# Side-chain replacements in an antibody Fv directed at a castor bean HMA domain

The target is an HMA domain-containing protein from Ricinus communis, represented here by a sequence that may be a single domain of it.

Target sequence: MDKVTLHIDGMACGGCAATVQKVLSGIEGVADAQVSHQTASAEITYDASKVQPATLASAVTQAGYPAK

Starting Fv: VH: EVQLVESGPALVKPTQTLTLTCSFSGFSLSASGVAASWIRQPPGKALEWLALILILILIKYITYSSSLKTRLTISKDTSKSQVVLTMTNMDPVDTATYYCARGVQLNGRFFDDLDLWGRGTLVTVSS VL: QPVLTQPPSASGTPGQRVTISCSGSSSNIGLDDVSWYQQVPGTAPKLLIYGNDKRPSGVPDRFSGSKSATSASLAISGLQSEDEADYYCAADENTKKLTLVFGGGTKLTVL

Here is the predicted structure of the unmutated complex.
């Protein structure tokens, strides 16, 4: 399992972070996602054969939270 | 004129596998993300959400009701503008109207608002 | 296990204001938005309220929603006979993935 940290804008509170965590945790290939609005980031454990960091960032961006 | 139409109605016997198709028309499957959900409603009873699949994201995102997930499979065929639900080992208690619905992102939330519903299709499971 | 609890029935007369409650928990309504659906008998449900208090286009402003802590409320002012329907609240169970849950539904009768 690989790990990546995404930087995520627009999370104003814990509820926004919970939404982003839900987005990431539902993607095939993601084993764990820990999202913090305080640090504007997500730490993601994933299977690189199933999903790539750019795809994870795109999903969070499509959910309304710009990520890179 | 946006529409979602479920296949059916269907009559199945106990233990058989149900396959339902949701056909969607009148909206583009391109740039904006949408989801399809399946919901059922036994006669005179509450709505029960079954499954969700994202249609327009480059990633595979699928979720199931926790109580039914071992019996459910949802898939999409974008070339036919269809979403398919398969439910195994049908039982008379599964008799219900089955709806497909479009999930959209409203208010920055992830596809949990079902803004368009099909007319529903009756599935009867009897011996 | 019912995650969202609604009264099974409610009633009012034309012109009155009625409210329908939806009780959840800190893990669903306490962390996430509530949606409401209207189902006129014999028809499919329709989205009535999203984001706790927002109306889709075409929904009259006499329908309003609110949320407090772990509960949500739908209010219908100026009650009309066509408002007779079943009403469902919905929220995310807020597990690792998006998993929707509906309340048990409230049958509103207009007397």

Residues are numbered sequentially along each chain, without an antibody numbering scheme. Binder residues are labelled heavy or light, and all others belong to the target. The structures and binding effects described here are plausible, but they are computed and have not been measured.

The site comprises helical surfaces around Lys22 and Gln62, together with the loop residues Ile27 and Glu28. Heavy CDR-H2 lies across this surface, CDR-H3 reaches Val23 and Ala63, and light Asp32 and Asp92 form salt bridges with Lys22. Each variant is built from, and compared with, the current lead, which at first is the starting design.

## 1. Light Lys96→His

Light Lys96, in CDR-L3, only grazes Gln21, Lys22, Ser25 and the target's Asp32. With histidine in its place, predicted affinity is on par with the current lead, which is retained.

The histidine is similarly peripheral, suggesting that this lysine contributes little. Elsewhere, heavy Lys60 loses its salt bridge and backbone hydrogen bond to Glu28, while heavy Leu56 settles against Gln62 and heavy Phe110 against Thr19.

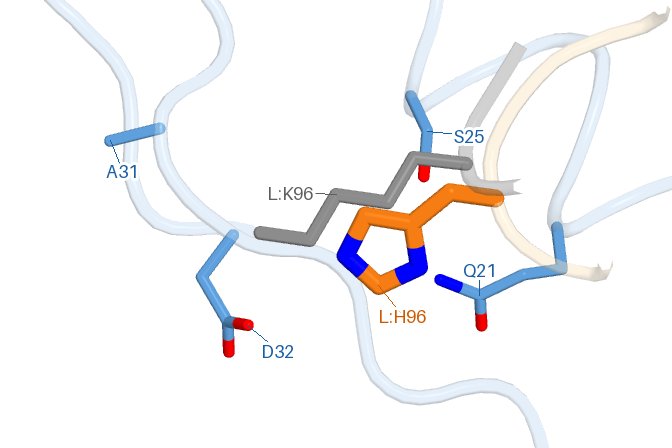
Light Lys96→His near Gln21, Ser25 and target Asp32, with the old side chain in gray, the new one in orange and target residues in blue. Here and below, any dashes link polar atoms that lie close in one sampled model; the text goes by what most predictions agree on, which may be fewer bonds.

## 2. Heavy Gln105→Asn and Arg109→Gln

In CDR-H3, heavy Gln105 hydrogen-bonds to the backbone of Ala63, whereas heavy Arg109 has no stable contact. Modelled with the target, the variant seems no different as a binder and is not adopted.

The shorter heavy Asn105 loses the bond, heavy Gln109 brushes Thr19, and heavy Leu56 meets Gln62. The bond to Ala63 therefore appears dispensable, or easily compensated.

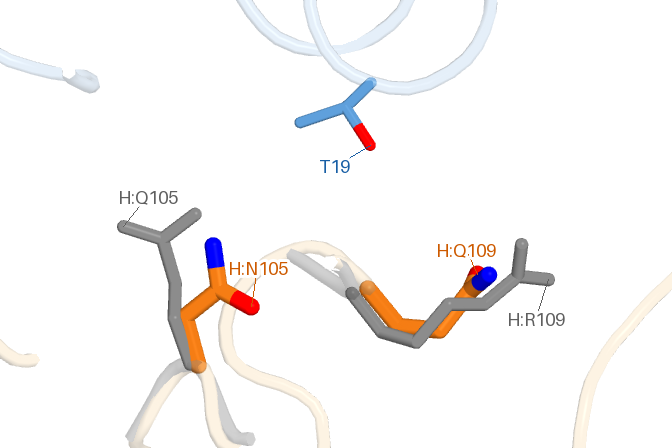
Heavy Gln105→Asn and Arg109→Gln near Thr19, with the old binder superposed on the new pose.

## 3. Heavy Tyr61→Phe and light Lys97→Arg

Heavy Tyr61, in CDR-H2, rests on Val23 and Gly26 and hydrogen-bonds to the Lys22 backbone. Light Lys97, in CDR-L3, lies against Ser25 and Gly26. In the predictions, this conservative pair looks like a step backward.

No reliable pose emerges. Phenylalanine lacks the tyrosine hydroxyl and arginine has a bulkier tip than lysine, so either replacement could be responsible.

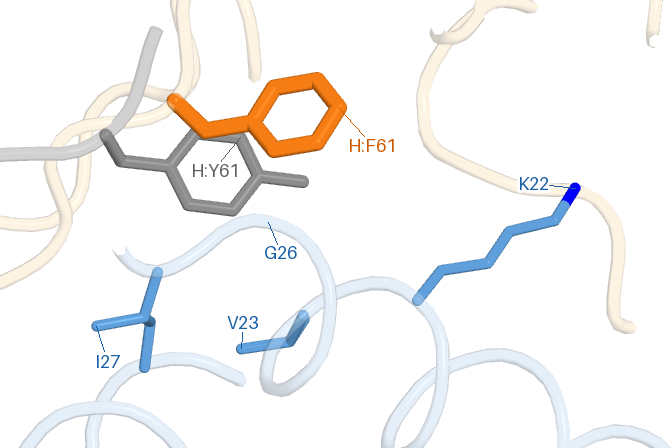
Heavy Tyr61→Phe beside Lys22, Val23, Gly26 and Ile27.

## 4. Heavy Tyr61→Glu and light Lys97→Gly

The same residues flanking Gly26 now give way to an acid and to glycine, and computed affinity falls.

Again the binder cannot be placed with confidence. A carboxylate is probably a poor substitute for a ring against nonpolar Val23, although removal of the light-chain lysine confounds the comparison.

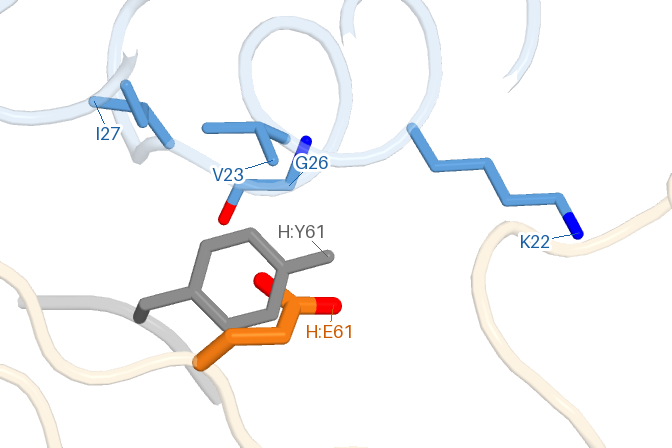
Heavy Tyr61→Glu beside Lys22, Val23, Gly26 and Ile27.

## 5. Heavy Ile59→Thr, Arg109→Ala and Phe110→Met

Heavy Ile59, in CDR-H2, sits against Ile27, Thr55 and Ala59. Heavy Phe110 covers Val23, and heavy Arg109 makes no lasting contact. The predicted result is a regression from the current lead.

The pose is too uncertain to assign contacts. Threonine would bring a hydroxyl into a largely nonpolar patch, a plausible cost that cannot be separated from the CDR-H3 changes.

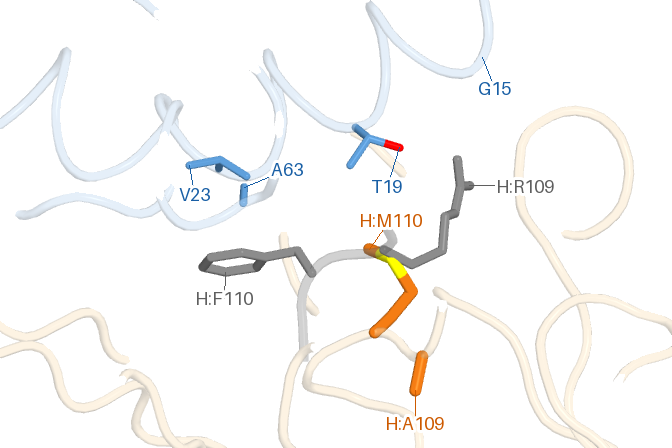
Heavy Phe110→Met and Arg109→Ala near Thr19, Val23 and Ala63, with the variant superposed on the earlier pose.

## 6. Light Lys96→Tyr and Leu98→Tyr

Both CDR-L3 residues lie at the margin of the site, light Lys96 near Gln21 to Ser25 and light Leu98 just reaching Lys22. Following their replacement, predicted binding is essentially unaltered, and the lead stands.

Both tyrosines remain marginal, which may explain why their bulk is tolerated. Heavy Ser32 gains a hydrogen bond to Gln62, while light Lys97 slips off Gly26.

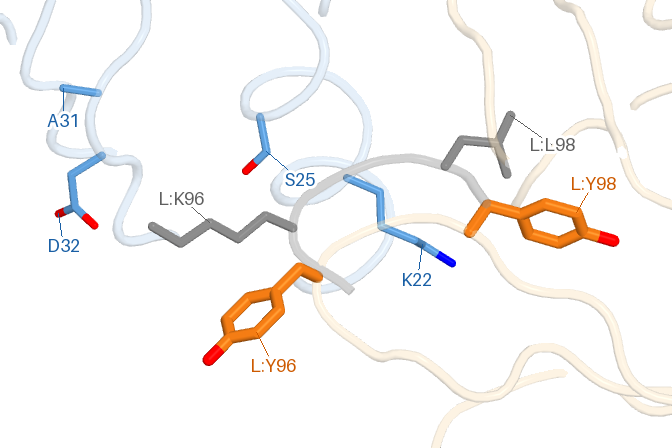
Light Lys96→Tyr and Leu98→Tyr near Lys22, Ser25 and target Asp32.

## 7. Heavy Ile57→Val and Tyr61→Arg, light Leu98→Phe

Heavy Ile57, in CDR-H2, leans on Gln62, heavy Tyr61 covers Val23 and Gly26, and light Leu98 grazes Lys22. In silico, the variant's affinity declines relative to the current lead.

No dependable pose is found. Arginine would put a positive charge near Lys22 and valine would offer Gln62 less surface, but neither effect is isolated.

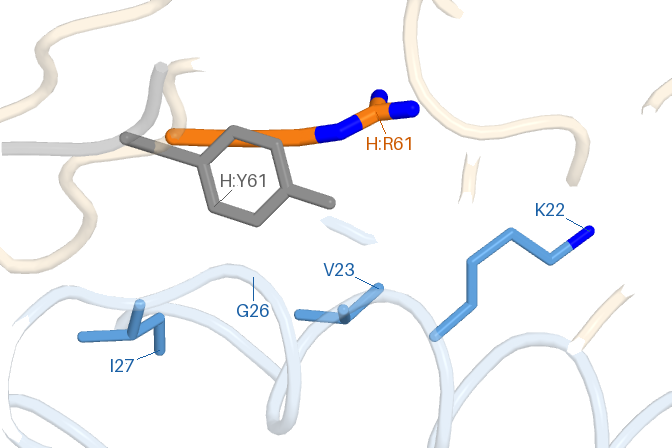
Heavy Tyr61→Arg beside Lys22, Val23 and Gly26, with the variant superposed on the earlier pose.

## 8. Heavy Tyr61→His, light Asp92→Arg and Asn94→Asp

All three original residues approach Lys22: heavy Tyr61 bonds to its backbone, light Asp92 pairs with its charge, and light Asn94 brushes it. The modelled variant appears to be a weaker binder.

Its placement is unresolved. Charge reversal at light 92 would turn attraction into repulsion, which the new aspartate may fail to offset. The smaller, more polar ring at heavy 61 may also contribute.

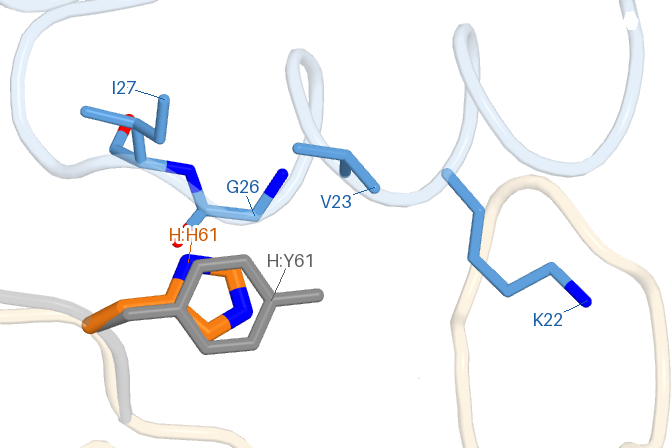
Heavy Tyr61→His beside Lys22, Val23 and Gly26, with the variant superposed on the earlier pose.

## 9. Light Leu98→Phe

Light Leu98, in faint contact with Lys22, is now replaced alone. The variant looks like an improvement in the predictions and becomes the current lead.

The contacts do not explain the gain. The phenylalanine has no stable target contact, and the shifts at heavy Leu56, Lys60 and Phe110 repeat those of the neutral variant 1. The result does suggest that the heavy-chain replacements caused the decline in variant 7.

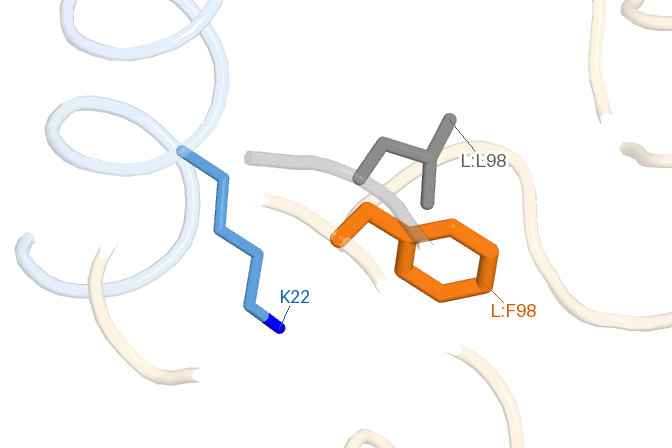
Light Leu98→Phe near Lys22.

## 10. Heavy Ile57→Val and Leu58→Ile, light Asp92→Val

In the current lead, heavy Ile57 lies against Gln62 and bonds to it through its own backbone. Heavy Leu58 skims Ser58, and light Asp92 both touches and ion-pairs with Lys22. With these replacements, computed affinity falls steeply.

No credible pose remains. Valine cannot form the salt bridge to Lys22, which is a likely cause, though the CDR-H2 changes may add to the loss.

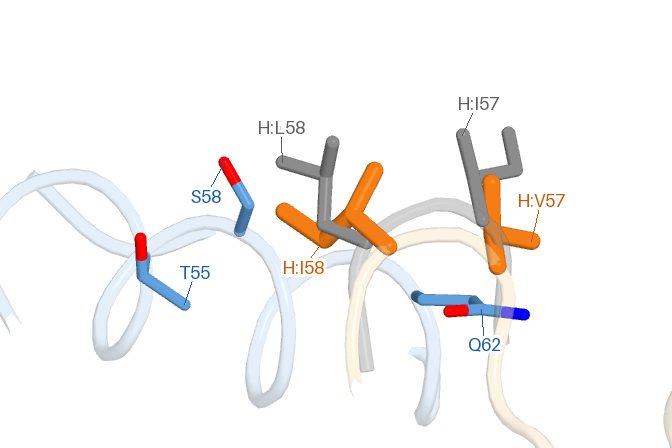
Heavy Ile57→Val and Leu58→Ile near Thr55, Ser58 and Gln62.

## 11. Heavy Ile57→Tyr and Gly108→Leu

Heavy Ile57 engages Gln62 as before, and the backbone of heavy Gly108, in CDR-H3, hydrogen-bonds to Tyr65. The prediction is an improvement on the current lead, and both replacements are carried forward.

The pose shifts. Heavy Tyr57 rests on Gln62 and heavy Leu108 on Val23, without their predecessors' backbone bonds. Heavy Ile59 reaches Ser58, and heavy Lys60 regains its backbone bond to Glu28. Heavy Leu56 leaves Gln62, and heavy Tyr61 releases Lys22, so that hydrogen bond is apparently not essential. Better nonpolar coverage may underlie the gain, but neither replacement can be credited alone.

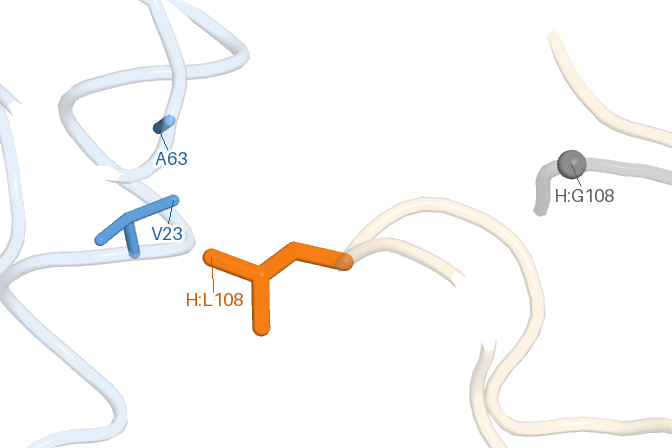
Heavy Gly108→Leu near Val23 and Ala63, with the old binder superposed on the new pose.

## 12. Heavy Ile59→Pro and light Thr95→Ser

Heavy Ile59 now spans Ile27, Thr55, Ser58 and Ala59, while light Thr95, in CDR-L3, only just reaches Lys22. Following these replacements, predicted binding is reduced.

The pose moves again, with the proline retaining only Ile27 and Thr55 and the serine out of stable contact. Heavy Tyr57 gains Ala59 and heavy Tyr61 rebonds to Lys22. However, heavy Lys60 loses its salt bridge to Glu28, and heavy Ile62 its backbone bond to Gly26. Proline's constrained backbone may distort this stretch of the binder.

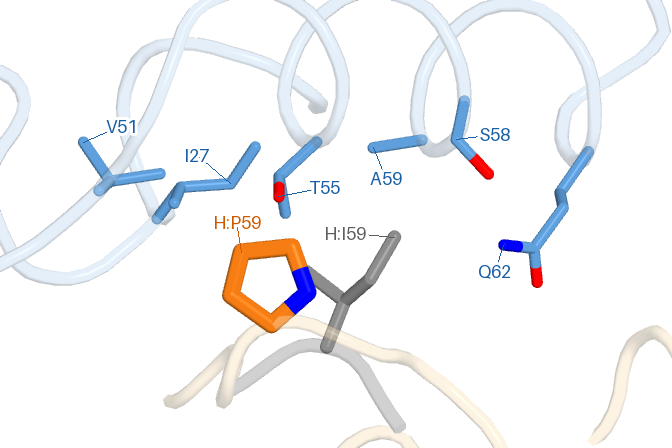
Heavy Ile59→Pro beside Ile27, Thr55, Ser58 and Ala59.

## 13. Light Thr95→Arg

Light Thr95, at the fringe of Lys22, is the only residue changed. In silico, affinity declines relative to the current lead.

The arginine makes the same faint contact, so the contacts give no explanation. Repulsion from Lys22 is one possibility.

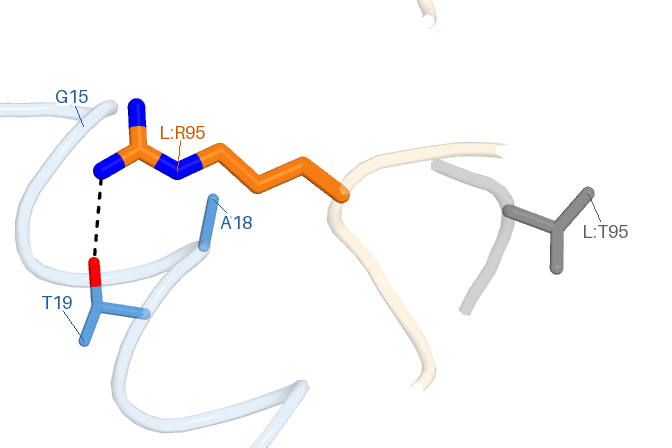
Light Thr95→Arg with Gly15, Ala18 and Thr19, the old binder being superposed on the new pose.

## 14. Heavy Ile59→Val and Phe110→Arg, light Lys97→Gly

Heavy Ile59 occupies the patch between Ile27 and Ala59, heavy Phe110 no longer has a stable contact, and light Lys97 lies against Ser25. The modelled variant appears to be a stronger binder and becomes the current lead.

Heavy Val59 keeps Ile27, Thr55 and Ala59, while heavy Arg110 and light Gly97 only skirt the target. Heavy Tyr57 gains a backbone bond to Gln62, and heavy Thr63 meets Gly26. Smaller side chains may allow closer seating, although the individual contributions are unknown. The tolerance of glycine here points toward heavy Glu61 as the liability in variant 4.

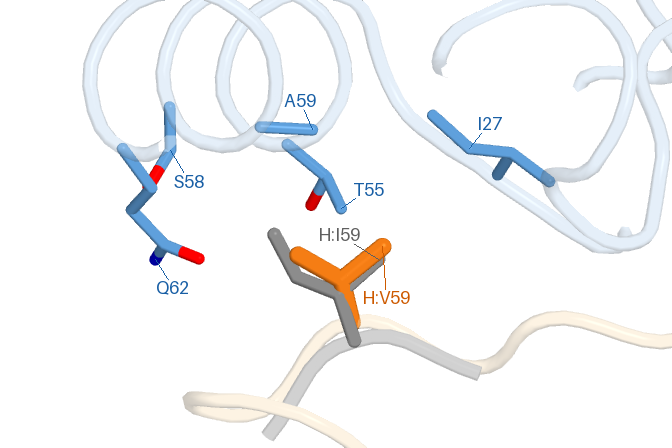
Heavy Ile59→Val beside Ile27, Thr55, Ala59 and Gln62.

## 15. Heavy Tyr57→Val and Arg109→Ile, light Asp32→Asn

Heavy Tyr57 holds Gln62, heavy Arg109 grazes Thr19 and Lys22, and light Asp32, in CDR-L1, forms a salt bridge with Lys22. In the predictions, this combination looks like a step backward.

Heavy Val57 disengages, and light Asn32 offers Lys22 only a hydrogen bond. Heavy Val59 loses Thr55 and Ala59, and heavy Ile62 loses Glu28. These losses seem to outweigh the new contact of heavy Ile109 with Ala63 and a restored bond from heavy Tyr61 to Lys22.

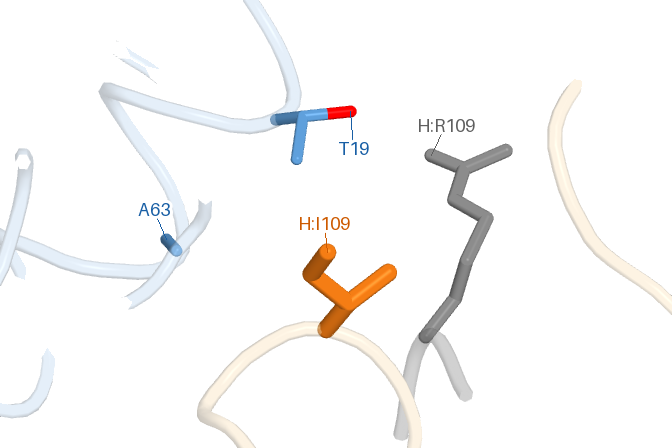
Heavy Arg109→Ile near Thr19 and Ala63.

## 16. Heavy Lys60→Gln and light Thr95→Arg

Heavy Lys60, in CDR-H2, engages Glu28 through backbone bonding, packing and a salt bridge. Light Thr95 now brushes Gln21 and Ser25. With both replaced, computed affinity falls.

The glutamine keeps the backbone bond but trades the ion pair for a hydrogen bond, and the arginine merely grazes Gln21. Because light Arg95 was unfavorable alone in variant 13, the decline cannot be assigned to the lost salt bridge.

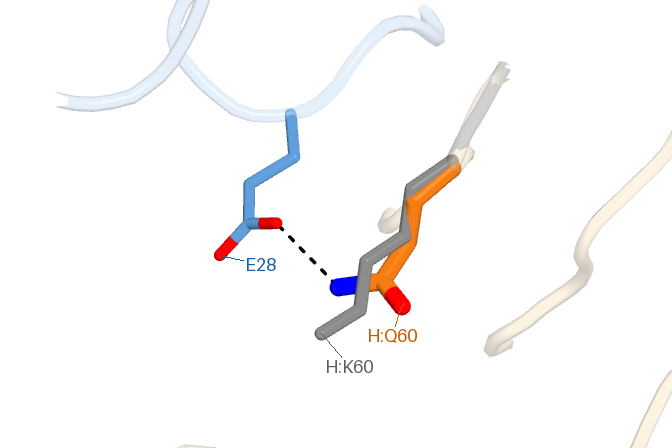
Heavy Lys60→Gln beside Glu28.

## 17. Heavy Tyr57→Val, light Asp32→Asn and Thr95→Arg

Heavy Tyr57 contacts Gln62, light Asp32 pairs with Lys22, and light Thr95 is peripheral. The predicted outcome is a large regression from the current lead.

Neither the valine nor the arginine holds the target, and the asparagine again only hydrogen-bonds to Lys22. Heavy Val59, Ile62 and Thr63 lose Ala59, Glu28 and Gly26, respectively. Heavy Tyr61 bonds to Lys22 and heavy Arg109 reaches Tyr65, but the several losses probably compound.

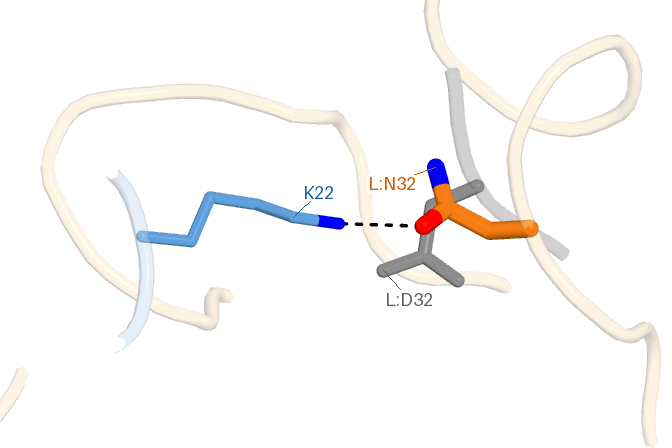
Light Asp32→Asn beside Lys22.

## The final design and the requirements of the site

The best design is variant 14, which carries heavy Ile57→Tyr, Ile59→Val, Gly108→Leu and Phe110→Arg with light Lys97→Gly and Leu98→Phe. It is predicted to bind far better than the starting Fv, with moderate confidence in the modelled interface.

Final Fv: VH: EVQLVESGPALVKPTQTLTLTCSFSGFSLSASGVAASWIRQPPGKALEWLALILILYLVKYITYSSSLKTRLTISKDTSKSQVVLTMTNMDPVDTATYYCARGVQLNLRRFDDLDLWGRGTLVTVSS VL: QPVLTQPPSASGTPGQRVTISCSGSSSNIGLDDVSWYQQVPGTAPKLLIYGNDKRPSGVPDRFSGSKSATSASLAISGLQSEDEADYYCAADENTKGFTLVFGGGTKLTVL

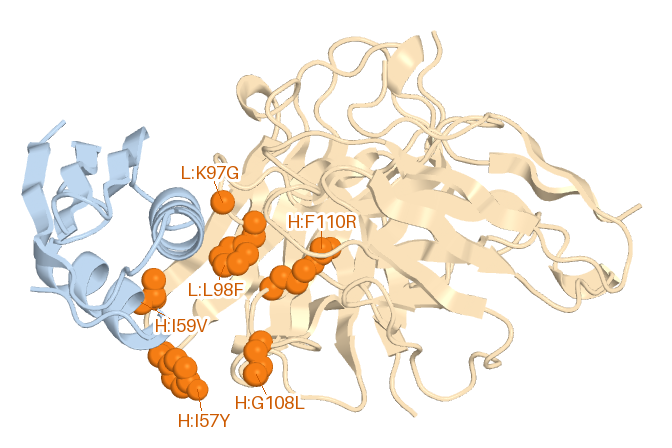
The final complex, with the target in pale blue, the binder in pale orange and side chains that differ from the start as orange spheres.

The predictions favor an interface carried by heavy CDR-H2 and the framework just beyond it. They prefer tyrosine at heavy 57 against Gln62, and a branched nonpolar residue at heavy 59 against Ile27, Thr55 and Ala59. Heavy Tyr61 covers Val23, Gly26 and Ile27, and every variant replacing it fares worse, though always with other changes. Heavy Lys60 complements Glu28, while heavy Ile62 and Thr63 secure Gly26.

On the light chain, the predictions favor surrounding Lys22 with acids at positions 32 and 92. In the final model, light Asn94 and Phe98 also engage this lysine, and light Leu31 rests on Ala18. Light 96 and heavy 105 appear more permissive.

The predictions argue against arginine at light 95. Less directly, since these replacements occur only in combination, they also disfavor valine at heavy 57, threonine or proline at heavy 59, and the loss of either acid beside Lys22.